Sequence changes in a nanobody directed at ribosomal protein L7/L12

The target is 50S ribosomal protein L7/L12 from Oscillatoria sp. FACHB-1407.

Target sequence: MERKLDLILEHLGIQLDATEFDVILAEVPPTHKISVIKTVRELTSLRLKDAKELVESAPVLLQTRSPLEKATTIKRHLEEAGAIVTITPHL

Starting nanobody, numbered sequentially along the chain: QVQLVESGGGLVQAGDSLRLSCAASGRLSRILAMGWFRQAPGKERERVASIQIFGGDTDYADSVKGRFTISRDNAKRTLYLQMNTLKPEDTAVYYCAAVTRTRRKYWGQGTQVTVSS

Predicted starting complex, target first:
Amino acid sequence: MERKLDLILEHLGIQLDATEFDVILAEVPPTHKISVIKTVRELTSLRLKDAKELVESAPVLLQTRSPLEKATTIKRHLEEAGAIVTITPHL
Amino acid sequence: QVQLVESGGGLVQAGDSLRLSCAASGRLSRILAMGWFRQAPGKERERVASIQIFGGDTDYADSVKGRFTISRDNAKRTLYLQMNTLKPEDTAVYYCAAVTRTRRKYWGQGTQVTVSS
Repeated sequence: MERKLDLILEHLGIQLDATEFDVILAEVPPTHKISVIKTVRELTSLRLKDAKELVESAPVLLQTRSPLEKATTIKRHLEEAGAIVTITPHL
Repeated sequence: QVQLVESGGGLVQAGDSLRLSCAASGRLSRILAMGWFRQAPGKERERVASIQIFGGDTDYADSVKGRFTISRDNAKRTLYLQMNTLKPEDTAVYYCAAVTRTRRKYWGQGTQVTVSS
């Protein structure tokens, strides 16, 4: 988000929440699919069938309105497993 | 495709603690977040607490912060609400809810919590 827009919104009395982020599973390369499914199961406690369906639905929103630190931790775990993960500001 | 079953409600005295459970079953792959809502007689249903499936981010209504704790048991696909220092104004039917990534909601049947003074 541009710094100038942030200042304009604050001047108008609009509460800017620049500290909230969305985490998106953007892509799972086929060679890493099993590893990513395992990591998803560890993070979510989903059964195998549900974790597989989630991974296969990429690009998909995993989490919304998270503090950056938590979003970054999720991204790191999934990328270590071979996923491509995007973090974007929640607007 | 998702079933939610609450348990643990009852009649308690002010100051008591109570733990609600919500067993989730069915097709959970689409679920983004789970939570607890409550509805007192004559009032609209209000959000009490929520937790996201992935990162465990939690959020609480101001009226319950510091007294209530939402959590999940990873092994059992169960959502909990630990309610400490209960007050008569916490009296309500408590509902477990699940929200999809397309913002559709699934609801449990509700469990009554009654707090007497």

All structures and binding outcomes described here come from computation rather than measurement.

The first variant changes the binder's CDR1, with G to D at position 26 and L to R at position 28. G26 grazes target D50, and the L28 backbone hydrogen-bonds to it. The pair is predicted to be harmless but no help, so the starting design stays. D26 makes no lasting contact, and R28 only brushes target E53.

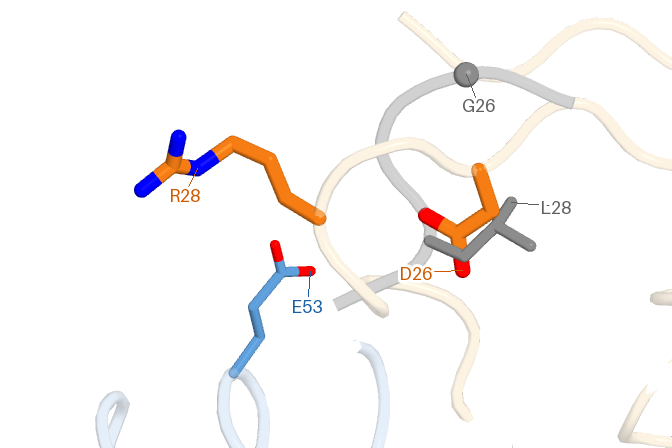
L to R at position 28 and G to D at position 26 near target E53, with the old binder overlaid on the new pose, old side chains gray, new ones orange and target residues blue. These views use one predicted model apiece and draw its polar contacts as dashes; the text follows the consensus of the predictions, so the two can differ.

In CDR2, I to Q at position 53 accompanies G to L at position 55. I53 rests against target T44, while G55 offers only a backbone hydrogen bond to target Q63. The modelled interaction gets much stronger, and both changes are carried forward. Q53 has no steady partner, but L55 keeps the bond and packs against target Q63, K70 and I74. Leucine plausibly covers surface that glycine leaves bare, although neither change is tested alone.

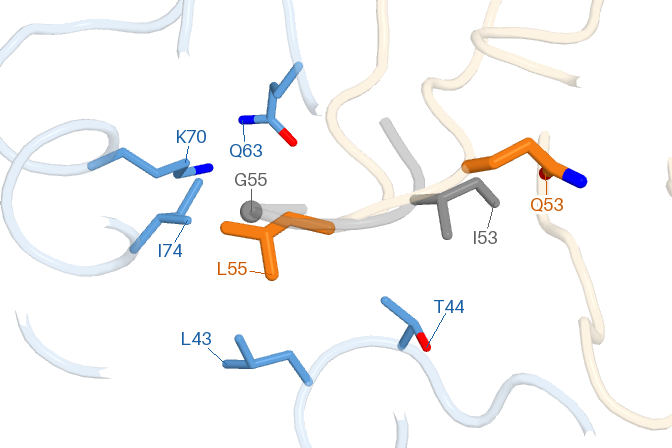
G to L at position 55 and I to Q at position 53, with target L43, T44, Q63, K70 and I74.

Next come Q to S at position 52 and L to F at position 55. Q52 lies against target Q63 and T64 and hydrogen-bonds to the T64 backbone; L55 contacts Q63, K70 and I74. This variant is far inferior to the best design so far by the score. S52 hardly reaches Q63, and F55 shifts toward target L43 and T73. Lost contact at 52 or excess bulk at 55 could be responsible.

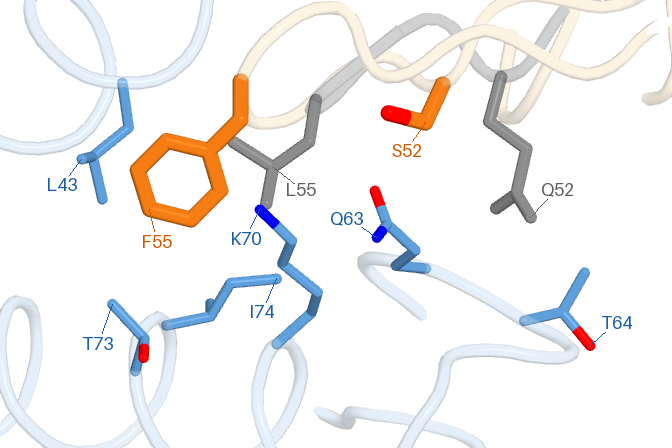
L to F at position 55 and Q to S at position 52, with target L43, Q63, T64, K70, T73 and I74.

Another variant combines L to Y at position 28 with Q to Y at position 52. L28 now only skims target D50, while Q52 contacts target Q63 and T64. The pair is predicted to boost binding and joins the best design so far. Y28 packs against target L46 and D50, and Y52 against T64. The added ring contact at 28 is a plausible cause, but the credit cannot be divided.

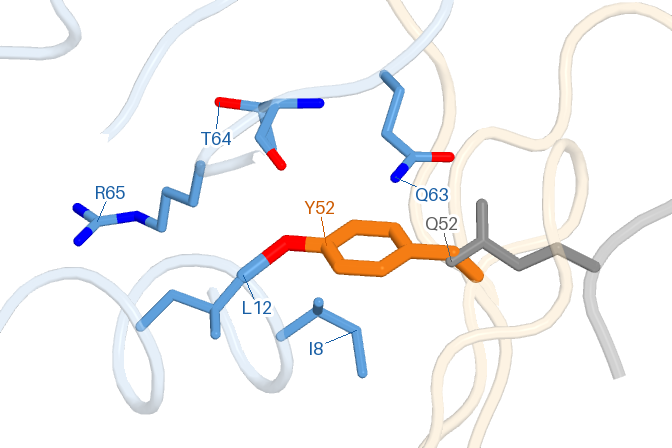
Q to Y at position 52, with target Q63, T64 and R65.

CDR3 receives V to F at position 99 and R to F at position 103. V99 has no stable target contact, and R103 grazes target L61. Predicted binding is essentially unchanged, and neither is kept. F99 still finds no partner, and the packing of F103 on L61 brings no evident gain.

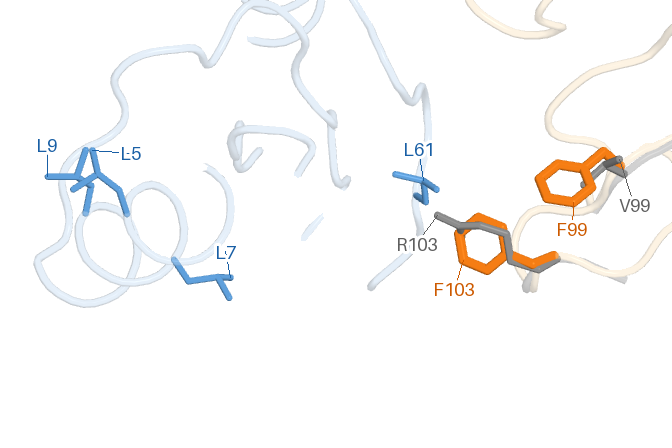
R to F at position 103 and V to F at position 99, with target L5, L7, L9 and L61.

Y to R at position 52 is paired with K to Y at position 105 in CDR3. Y52 rests on target T64, whereas K105 has no regular partner. Together they are predicted to weaken binding. Y105 makes no contact, while R52 packs on target Q63 and hydrogen-bonds to the backbone of T64 and R65. A positive charge near R65 may offset those bonds.

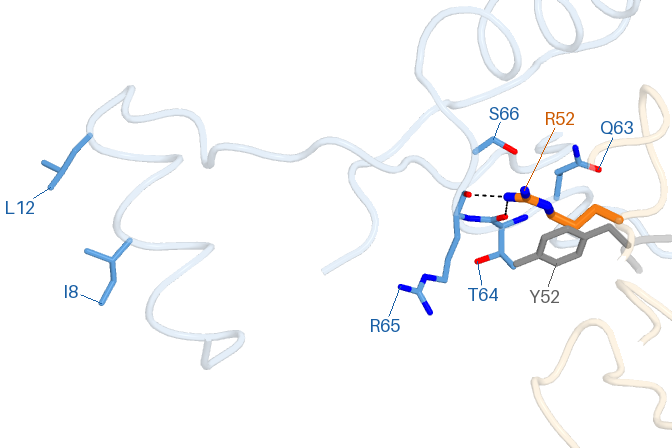
Y to R at position 52, with target Q63, T64, R65 and S66.

The following variant carries I to R at position 51 and D to L at position 59, where neither original CDR2 residue steadily touches the target. The modelled interaction gets weaker. The replacements make no steady contact either, so the contacts do not explain the loss.

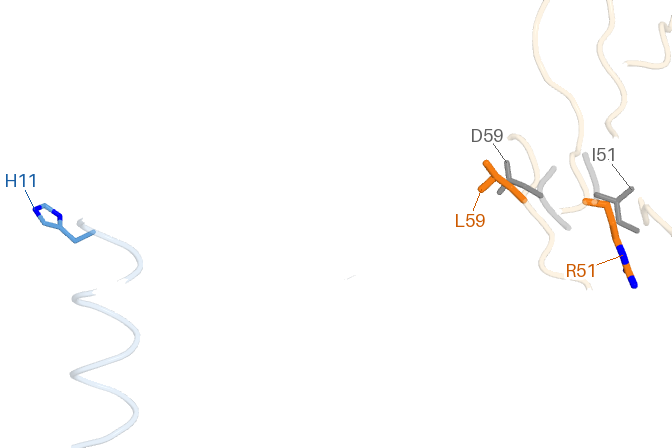
I to R at position 51 and D to L at position 59, with target H11.

Y to F at position 28 comes with R to Q at position 101 in CDR3. Y28 contacts target L46 and D50; R101 packs on target L54 and V60 and hydrogen-bonds to the backbone of L61 and L62. The changes are predicted to be neutral and are not retained. F28 keeps the same partners, and Q101 lies against V60 and L61, suggesting that the tyrosine hydroxyl and the arginine's bonds are dispensable.

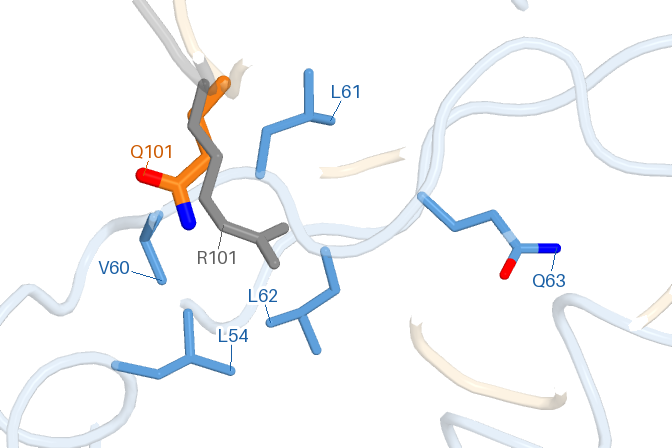
R to Q at position 101, with target L54, V60, L61, L62 and Q63.

D to H at position 57 replaces the CDR2 residue that forms a salt bridge with target K70. This single change is predicted to diminish binding. H57 packs against target P67 and K70, but such contact apparently cannot substitute for the charge pair.

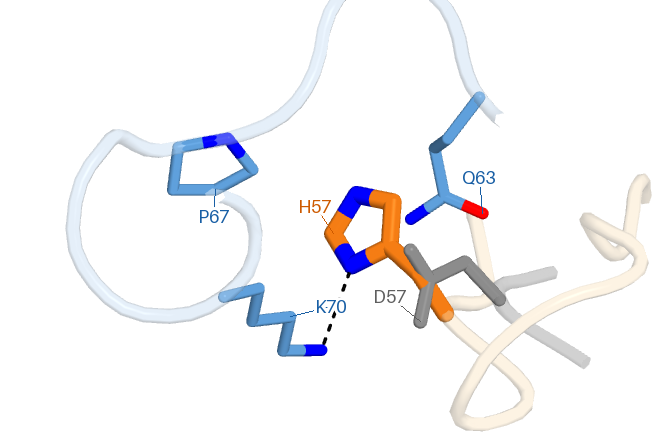
D to H at position 57, with target Q63, P67 and K70.

Also in CDR2, Y to T at position 52 is combined with F to N at position 54. Y52 touches target T64, and F54 sits among target L43, T44, L54, L62 and I74. By the score, the result is greatly inferior. T52 hydrogen-bonds to target Q63, while N54 packs only on T44 and bonds to the L62 backbone. A small polar side chain probably leaves this hydrophobic pocket underfilled, though the change at 52 may contribute.

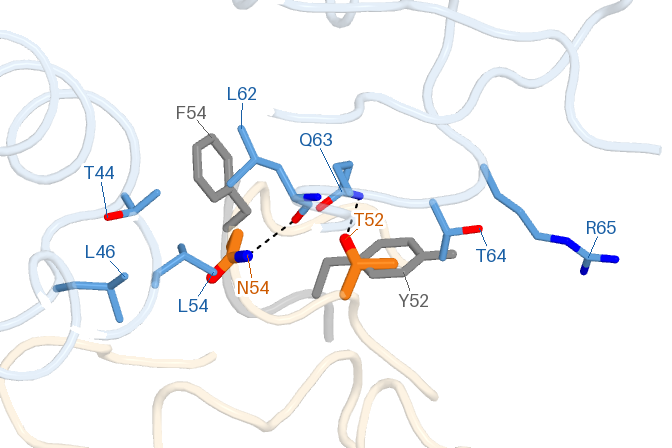
F to N at position 54 and Y to T at position 52, with target T44, L46, L54, L62, Q63 and T64.

Y to E at position 52 and R to E at position 103 replace residues that rest on target T64 and brush target L61, respectively. The modelled interaction stays about the same, as the best design so far is retained. E52 packs on target Q63, and E103 has no lasting contact. Position 52 therefore seems not to require a ring.

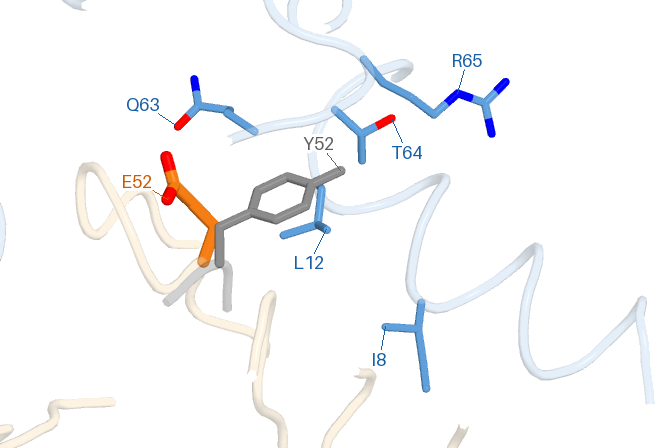
Y to E at position 52, with target Q63, T64 and R65.

Y to N at position 28 is tested with R to V at position 103. Y28 lies against target L46 and D50, and R103 is at the edge of target L61. The combination is predicted to be very harmful. N28 loses L46 and scarcely meets D50, while V103 contacts nothing steadily. Since other replacements at 103 are tolerated, the missing ring at 28 is the likelier cause.

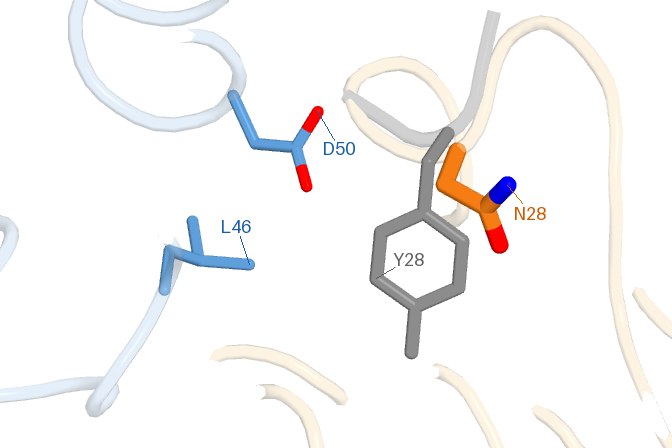
Y to N at position 28, with target L46 and D50.

G to R at position 35, at the end of CDR1, accompanies L to V at position 55. G35 has no steady target contact, while L55 meets target Q63, K70 and I74. Predicted binding hardly moves, and neither change is adopted. R35 has no partner, and V55 retains only K70. New packing by binder L32 on target Q63 and T64 may compensate.

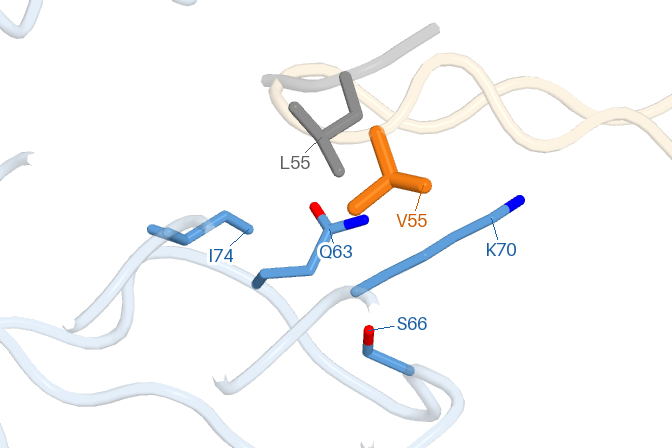
L to V at position 55, with target Q63, S66, K70 and I74.

Y to W at position 28 and D to Y at position 57 replace the residue on target L46 and D50 and the charge partner of target K70. The modelled interaction gets far weaker. The pose shifts: W28 keeps only D50, Y57 turns to target T64 and R65, and binder F54 loses target L43 and I74. The broken salt bridge and the larger side chains may both matter.

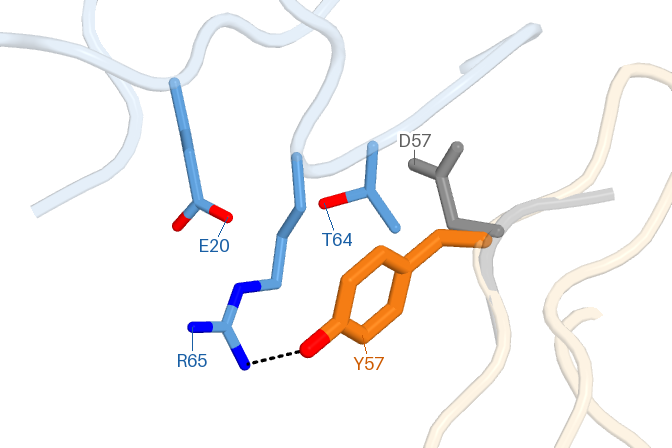
D to Y at position 57 near target E20, T64 and R65, with the old binder overlaid on the new pose.

Next are F to W at position 54 and L to I at position 55. F54 occupies the pocket between target L43, L62 and I74, and L55 packs beside it with a backbone bond to target Q63. The pair is predicted to weaken binding. W54 keeps the pocket contacts and adds target V40; I55 keeps its packing but loses the bond. Crowding by tryptophan or the branching of isoleucine could explain this.

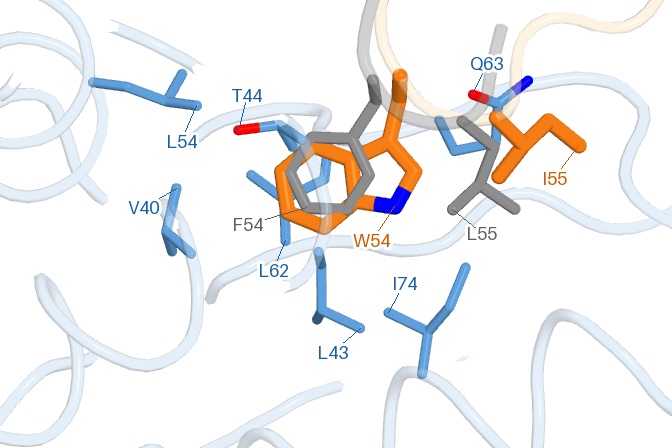
F to W at position 54 and L to I at position 55, with target V40, L43, T44, L54, L62, Q63 and I74.

R to F at position 101 is made alone. R101 contacts target L54 and V60 and the backbone of L61 and L62. The variant is superior by the score and becomes the best design so far. F101 packs on V60 and L61, and binder F54 gains target V40. An aromatic ring probably suits these nonpolar strand residues better than a charged group, and glutamine reaches the same pair without evident benefit.

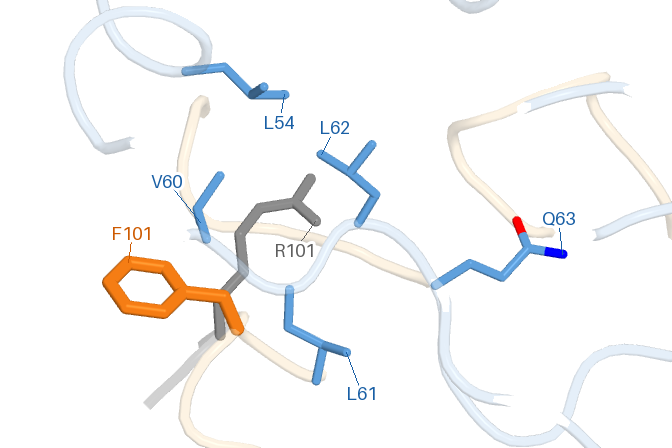
R to F at position 101, with target L54, V60, L61, L62 and Q63.

In CDR1, L to Y at position 32 replaces a side chain that lies against target L61 and L62. This is predicted to diminish binding sharply. Y32 trades L62 for target T64, and binder Y52, L55 and R72 lose hydrogen bonds to the target backbone. The ring is probably too large for this site.

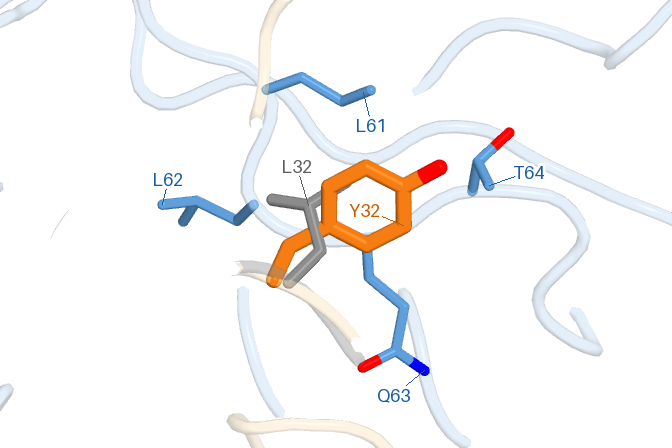
L to Y at position 32, with target L61, L62, Q63 and T64.

Y to V at position 28 is paired with L to I at position 32. Y28 contacts target L46 and D50, and L32 contacts target L61 and L62. The modelled interaction gets weaker. I32 keeps both partners, whereas V28 loses L46 and only grazes D50, which again points tentatively to the missing ring.

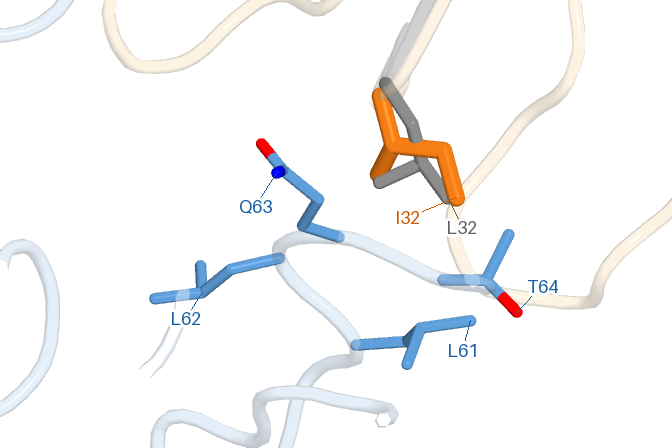
L to I at position 32, with target L61, L62, Q63 and T64.

The best design overall carries Y28, Y52, Q53, L55 and F101 and is predicted to bind much more strongly than the starting nanobody.

Final sequence: QVQLVESGGGLVQAGDSLRLSCAASGRYSRILAMGWFRQAPGKERERVASIYQFLGDTDYADSVKGRFTISRDNAKRTLYLQMNTLKPEDTAVYYCAAVTFTRRKYWGQGTQVTVSS

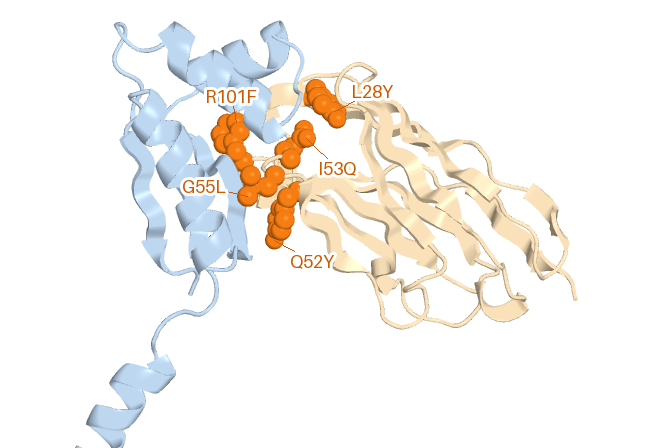
The final complex, with the target pale blue, the binder pale orange and side chains that differ from the start as orange spheres.

For this target, the predictions favor a hydrophobic center: binder F54 in the pocket formed by target V40, L43, T44, L54, L62 and I74, with L32 and F101 covering the target strand from V60 to L62. Around it they favor an aliphatic residue at 55 near target K70 and I74, aspartate at 57 opposite K70, and tyrosine or phenylalanine at 28 against target L46 and D50. Positions 52 and 103 appear more permissive.

The predictions argue against tyrosine at 32 and against giving up the salt bridge at 57. Less certainly, because the changes come in pairs, they disfavor small residues at 28, asparagine at 54, tryptophan at either position, and phenylalanine at 55.